Single edits to a nanobody against a bacterial DNA-binding protein

The target, a bacterial DNA-binding protein: MNQEVLDNLQLAERWKLIGTQTAIAKRFQRLRALPKSNPRHLKAFKIGNQARYRLLDIMEYEDRNAQRSRRTIGSNQASR

The starting nanobody, numbered sequentially along its chain rather than by an antibody scheme: QVQLQESGGGLVQPGGSLRLSCTASESISSLNSVGWYRQISGKERELVARIYIGSDITDYSDSVKGRFTITRDNTKNTVYLQMNSLKRGDTAVYYCNASLQIDGELEGIWGQGTQVTVSS

Structure prediction before any mutation:
Amino acid sequence: MNQEVLDNLQLAERWKLIGTQTAIAKRFQRLRALPKSNPRHLKAFKIGNQARYRLLDIMEYEDRNAQRSRRTIGSNQASR
Amino acid sequence: QVQLQESGGGLVQPGGSLRLSCTASESISSLNSVGWYRQISGKERELVARIYIGSDITDYSDSVKGRFTITRDNTKNTVYLQMNSLKRGDTAVYYCNASLQIDGELEGIWGQGTQVTVSS
Repeated sequence: MNQEVLDNLQLAERWKLIGTQTAIAKRFQRLRALPKSNPRHLKAFKIGNQARYRLLDIMEYEDRNAQRSRRTIGSNQASR
Repeated sequence: QVQLQESGGGLVQPGGSLRLSCTASESISSLNSVGWYRQISGKERELVARIYIGSDITDYSDSVKGRFTITRDNTKNTVYLQMNSLKRGDTAVYYCNASLQIDGELEGIWGQGTQVTVSS
């Protein structure tokens, strides 16, 4: 298996998602359909009609969304 | 639900070493990745190092490569940042960050930060 490219199942396993394969696939489809300016936009390419994900793009996605963090009063949030 | 607690910061002379610890309130094996960021006064938070749980892939900023090492100890639910050859420019608040799934969303959680001061 090419660790540089993931399919839907491999990505779901990486993210420890729980759910049916169909529900997970629909979730990924929704994320891919988000505008590219949205931090939740899931970058993919296709082989035929099947989505594939480059590992480096997935790592960038993970870092981008980890930095966004939940916004809670009392963390490092200033009163602005 | 997951909380992160940093420790190990302090005052050190240039050329010295410190080891930062980030301890999770739950098993780190359930996390996607854990990283260290720093905020130099007056600047935005920047990546220092990150380790991806499961694959053990690590990522370092260019400014710390060869001097800092990120490691993990699953038995202690802790990720370490070994900082060697410290420079005055490493002075910052260092924050631990974890990436994990919360309610089906990939989210980030931050610790409170620990101050590292490199001064003679």

None of these binders was ever made or assayed; their structures and binding effects alike are predictions.

1. For Y to F at position 52, in the binder's CDR2 loop, the predicted binding outlook was negative. The edit kept the aromatic ring and removed its hydroxyl, a group able to donate and accept hydrogen bonds. Neither the mutant nor the starting design could be placed reliably on the target, so no particular contact could be blamed. The starting design remained the parent.

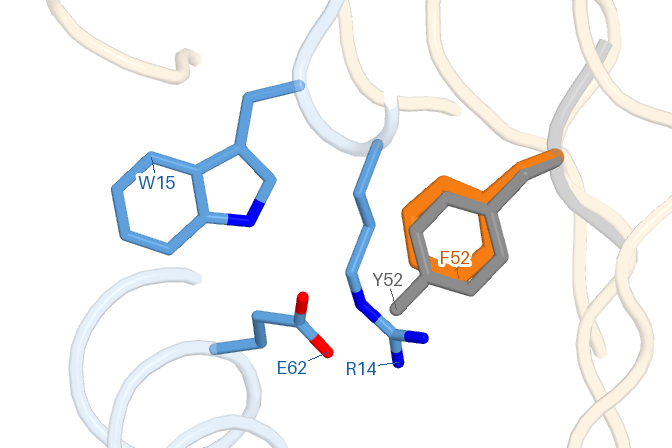
Y to F at binder position 52, with the old side chain in gray, the new one in orange and target residues R14, W15 and E62 in blue. Dashes in these pictures mark polar contacts in a single prediction; a bond that most other predictions lack is treated as absent in the text.

2. L to Y at position 106, in CDR3, amounted to a predicted setback. A branched aliphatic side chain gave way to a larger, flat ring with a polar tip. With the binding geometry uncertain both before and after, the models could not say whether size or polarity was responsible. The edit was dropped.

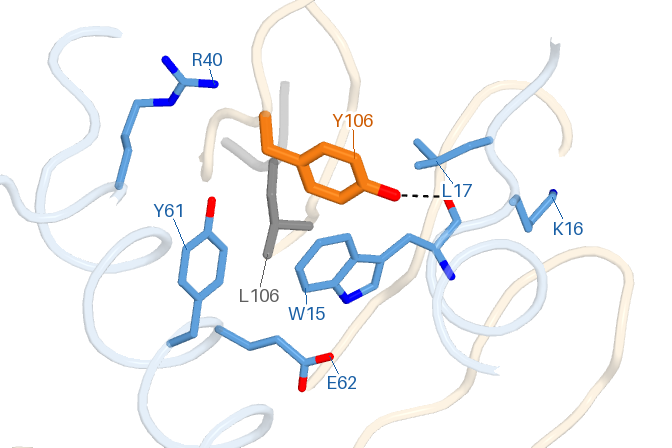
L to Y at binder position 106, with target residues W15, K16, L17, R40, Y61 and E62.

3. According to the structural model, R to N at position 50, in CDR2, decreased binding to the target. The binder gave up a long, positively charged side chain for a short, neutral amide. Neither version had a well-defined position on the target, leaving the loss without a structural explanation, and arginine was retained.

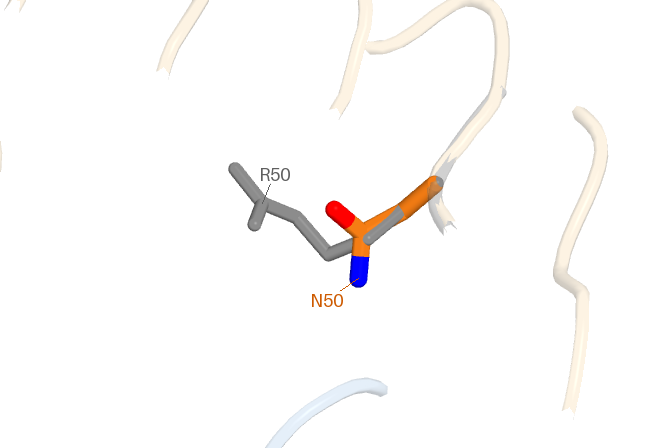
R to N at binder position 50, with no target residue near enough to be drawn.

4. The predicted effect of S to R at position 99, in CDR3, was to weaken the interaction with the target. This edit added bulk and positive charge where there had been only a small hydroxyl-bearing side chain. The models were too uncertain to show what either residue faced, and the parent was unchanged.

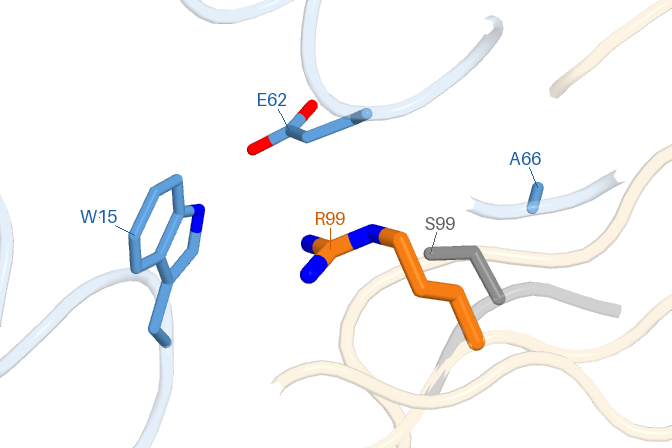
S to R at binder position 99, with target residues W15, E62 and A66.

5. The mutant bearing N to D at position 32, in CDR1, was expected to hold the target less well than the parent. Aspartate has nearly the shape of asparagine, but carries a negative charge and lacks the amide's hydrogen-bond donor. No dependable complex was available to distinguish those effects. Asparagine stayed.

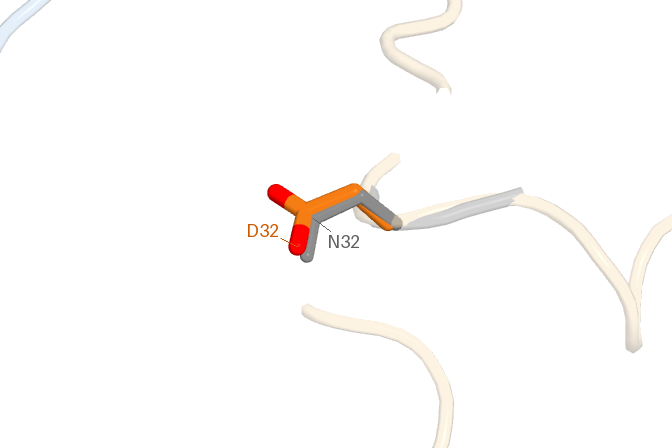
N to D at binder position 32, with no target residue within drawing distance.

6. S to E at position 55, in CDR2, probably made a better binder, by the prediction. Whereas the parent had no settled placement, the mutant did: its E55 formed a salt bridge with target R14 and rested against target M59. Glutamate reaches farther than serine, and it plausibly suited this spot by offering a carboxylate to the arginine and a short hydrocarbon stem to the methionine. This mutant became the parent.

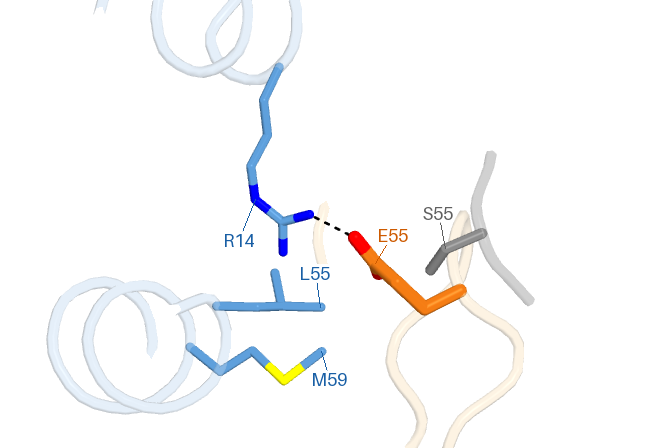
S to E at binder position 55, with target residues R14, L55 and M59.

7. For Y to F at position 52, now made in the parent carrying E55, the computed outlook was strongly negative. The tyrosine had lain against target M59, while the phenylalanine mutant could no longer be positioned with confidence. Since the two residues differ only by a hydroxyl, and the same edit had also lost in the starting design, that group appeared to matter. The contact with methionine alone did not explain why. Tyrosine was kept.

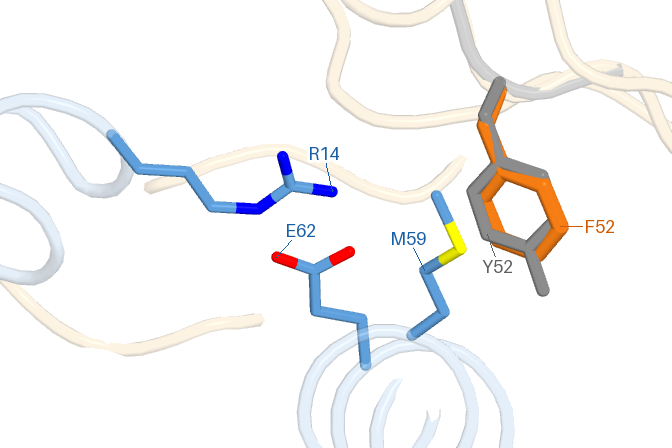
Y to F at binder position 52, with target residues R14, M59 and E62.

8. Q to M at position 101, in CDR3, amounted to a large predicted improvement. Both side chains lay against target W15, so the partner stayed the same while the chemistry of the contact changed. Methionine is similar in length to glutamine but replaces the polar amide with a polarizable thioether. It probably made a better companion for the indole ring and cost less to withdraw from water. The edit was carried forward alongside binder E55.

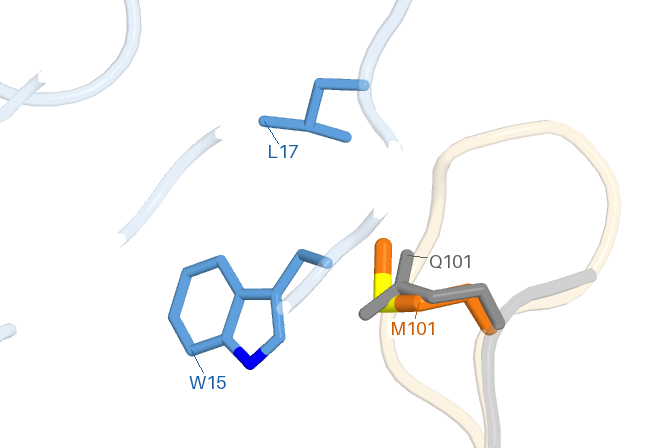
Q to M at binder position 101, with target residues W15 and L17.

9. According to the model, G to V at position 108, in CDR3, sharply decreased binding. In the parent, the glycine took part in a backbone hydrogen bond with target S69; with valine, no reliable arrangement of the complex emerged. Glycine permits close approach and backbone angles that other residues tolerate poorly, and a branched side chain may have interfered with either. The edit was discarded.

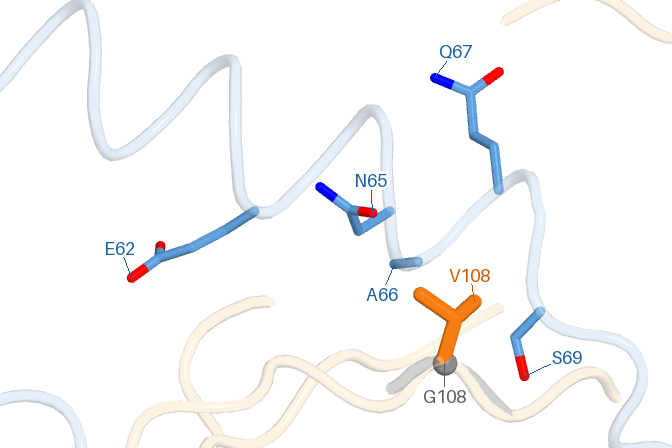
G to V at binder position 108, with target residues E62, N65, A66, Q67 and S69.

10. The predicted effect of I to P at position 102, in CDR3, was to weaken the interaction greatly. The isoleucine had leaned on target R71, whose long side chain offers nonpolar surface as well as charge. The mutant's placement was uncertain. Proline may have removed that contact, distorted the loop by restricting its backbone, or both. The parent kept its isoleucine.

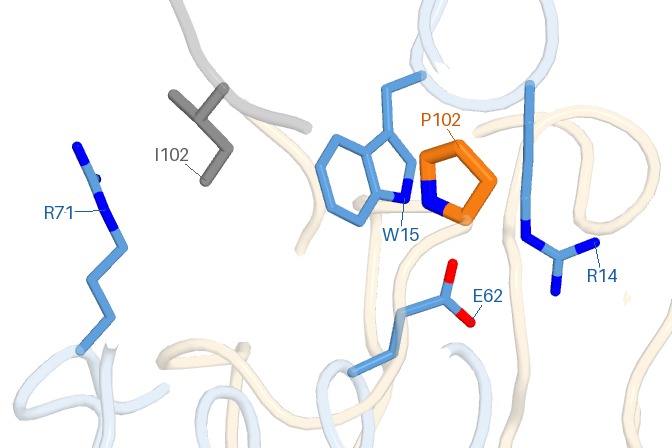
I to P at binder position 102, with target residues R14, W15, E62 and R71.

11. The mutant bearing L to G at position 106 was expected to hold the target far less well than the parent. Leucine had nestled against target Y61, E62 and N65, and without its side chain the binder had no well-defined seat. The likely costs were lost nonpolar contact and a looser loop. Bulk alone did not seem to be the requirement, since tyrosine had also lost here, albeit in the starting design. Glycine was not adopted.

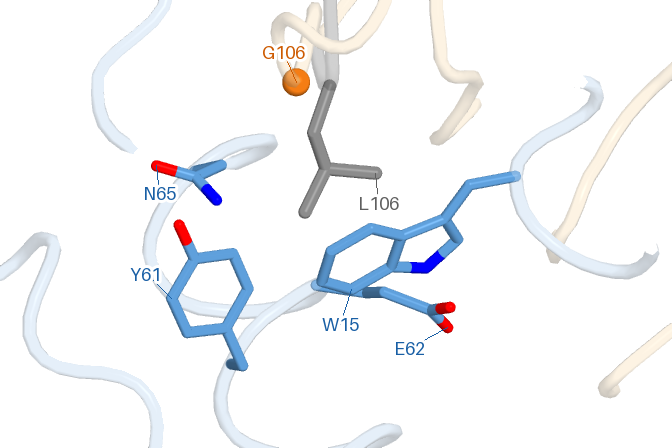
L to G at binder position 106, with target residues W15, Y61, E62 and N65.

12. A to S at position 98, in CDR3, probably made a much worse binder, by the prediction. Both residues only grazed target A66, so the local contact did not account for the result. Elsewhere, binder S99, M101 and E105 gained contacts with target A66, L17 and R40, respectively. Target R71, however, lost its contacts with binder I102 and I109 and its main-chain hydrogen bond with binder W110. The added hydroxyl may have altered how the loop sat, giving up a hold on target R71 that the new contacts could not replace. Alanine was retained.

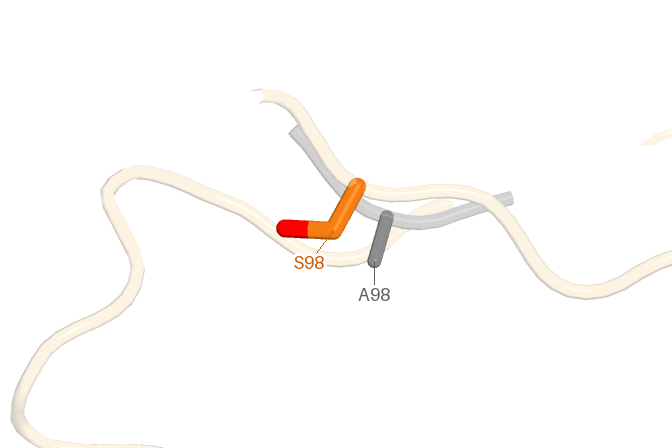
A to S at binder position 98, with no target residue close enough to appear.

13. For I to K at position 102, the predicted binding outlook was strongly negative. Unlike the isoleucine, which had rested on target R71, lysine found no lasting partner on the target. The main-chain hydrogen bond between binder W110 and target R71 also disappeared, although binder M101 gained a contact with target L17. A positive charge was plausibly unwelcome beside arginine. Taken with the proline mutant, this suggested that the position needed an uncharged side chain able to lie along target R71. The parent stood.

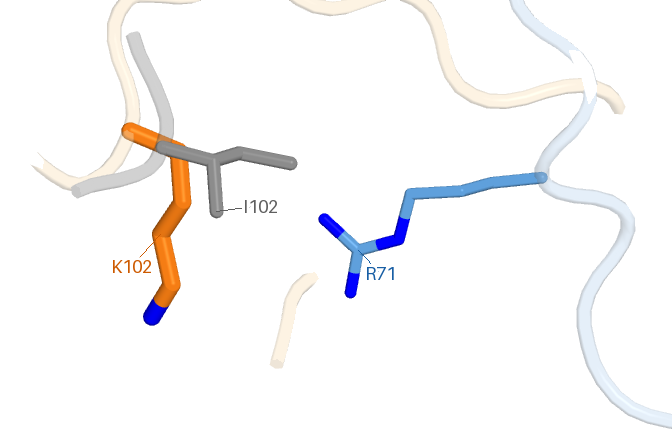
I to K at binder position 102, with target residue R71.

14. N to E at position 97, in CDR3, amounted to a predicted setback. Asparagine had touched target A66 and hydrogen-bonded to its backbone. Glutamate instead lay against target R70 in a salt bridge, and the binder shifted on the target. Binder S99 gained a hydrogen bond to that arginine, but binder R50 was also brought against it, putting like charges together. Meanwhile binder N32 lost contact with target E62, and binder Y37 lost both its contact and its hydrogen bond with target Q67. The new ion pair apparently did not repay the rearrangement, and the edit was dropped.

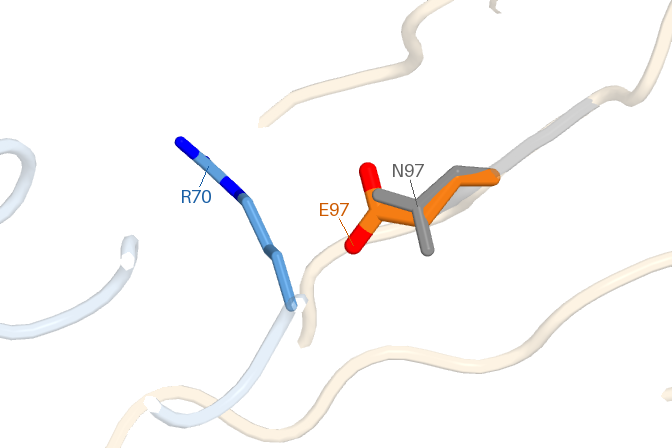
N to E at binder position 97, with target residue R70.

15. In the structural model, G to Q at position 108 greatly decreased binding. The parent's backbone hydrogen bond with target S69 gave way to a complex too uncertain to interpret. Flexible, polar glutamine had thus failed where compact, nonpolar valine had, which pointed to the presence of a side chain, more than its character, as the difficulty. Glycine stayed.

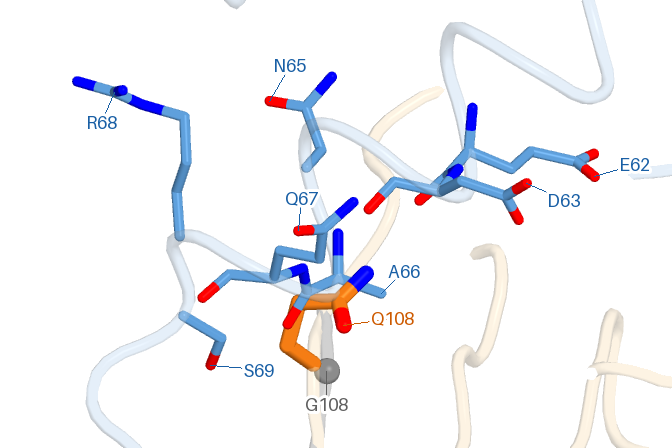
G to Q at binder position 108, with target residues E62, D63, N65, A66, Q67, R68 and S69.

16. The computed effect of N to R at position 32 was to weaken the interaction severely. Arginine preserved the asparagine's contact with target E62 and added a salt bridge to it, but also pressed against the positively charged target R14. Farther away, binder N97 lost its close fit with target A66, binder I109 lost contact with target R71, and binder W110 lost its main-chain hydrogen bond to that residue. Repulsion and added bulk may have outweighed the salt bridge. Because aspartate had also lost in the starting design, a small neutral residue seemed the better match, and asparagine was kept.

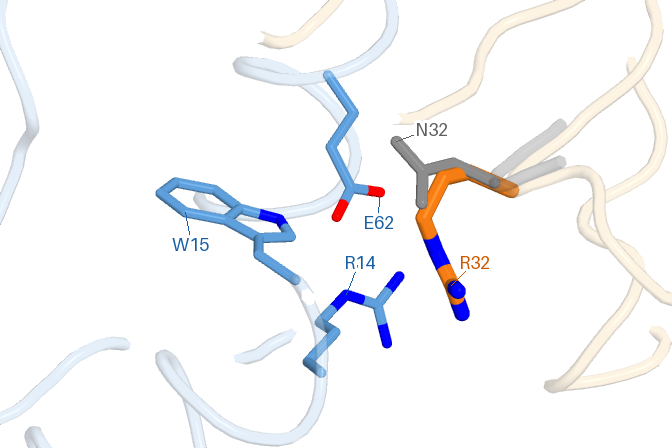
N to R at binder position 32, with target residues R14, W15 and E62.

17. The mutant bearing L to I at position 106 was expected to hold the target better than the parent. Isoleucine kept the contacts with target Y61 and E62, exchanged target N65 for W15, and added a backbone hydrogen bond with target R40. Binder M101 also reached target L17, while a salt bridge between binder E105 and target R27 was lost. Isoleucine has the same volume as leucine but branches closer to the backbone, so the gain probably reflected a better fit of shape near the target's aromatic rings. This mutant became the parent.

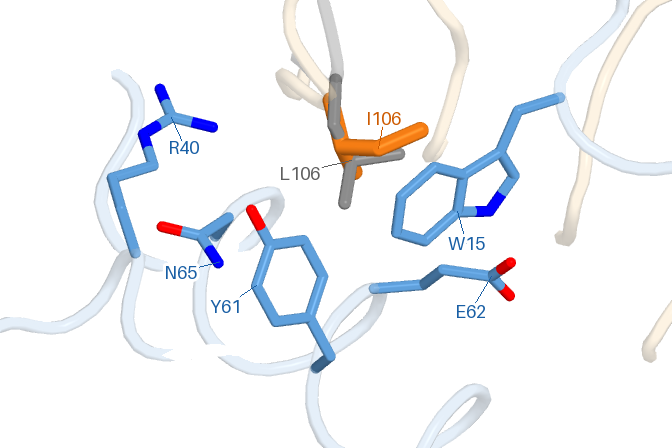
L to I at binder position 106, with target residues W15, R40, Y61, E62 and N65.

18. G to N at position 108 probably made a far worse binder, by the prediction. Glycine had again supported the backbone hydrogen bond with target S69, and the mutant could not be docked with any certainty. Asparagine tolerates some of the unusual backbone angles open to glycine, yet it failed as valine and glutamine had. The position appeared to need glycine's small size or its full flexibility, and the edit was discarded.

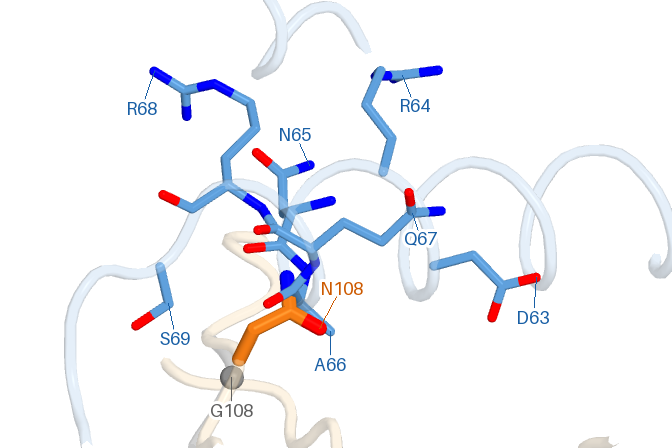
G to N at binder position 108, with target residues D63, R64, N65, A66, Q67, R68 and S69.

The best design overall combined S to E at position 55, Q to M at position 101 and L to I at position 106. It was predicted to bind far better than the starting nanobody, although its interface was modelled with only moderate confidence.

Its sequence: QVQLQESGGGLVQPGGSLRLSCTASESISSLNSVGWYRQISGKERELVARIYIGEDITDYSDSVKGRFTITRDNTKNTVYLQMNSLKRGDTAVYYCNASLMIDGEIEGIWGQGTQVTVSS

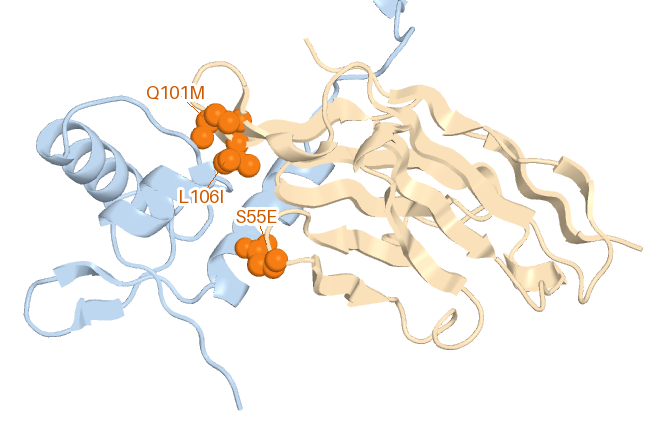
The whole final complex, with the target in pale blue, the binder in pale orange and the edited binder side chains E55, M101 and I106 as orange spheres.

The predictions favored a binder that met the target's nonpolar surface with medium-sized hydrophobic side chains in CDR3. Methionine at position 101 lay against target W15 and L17, isoleucine at 106 against target W15, Y61 and E62, and isoleucines at 102 and 109 along target R71. They also favored preserving the hydrogen bonds to the neighboring stretch of the target, from binder N97 to target A66, from binder G108 to target S69, and from binder W110 to the backbone of target Q67, S69 and R71.

In CDR2, the preference was for glutamate at position 55, paired with target R14, and for tyrosine at 52. In the final model that tyrosine touched target M59 and hydrogen-bonded to target D63, a possible reason why phenylalanine could not replace it. Salt bridges from binder R50 to target D63 and from binder E107 to target R40 added to the match of charges.

The predictions argued against adding a side chain at binder position 108, a hydroxyl at 98, or either charge at 32. They also disfavored proline or lysine at 102, glycine or tyrosine at 106, asparagine at 50 and arginine at 99. A new salt bridge was not enough in itself: at positions 32 and 97, where it came with like charges close together and established contacts lost, predicted binding fell.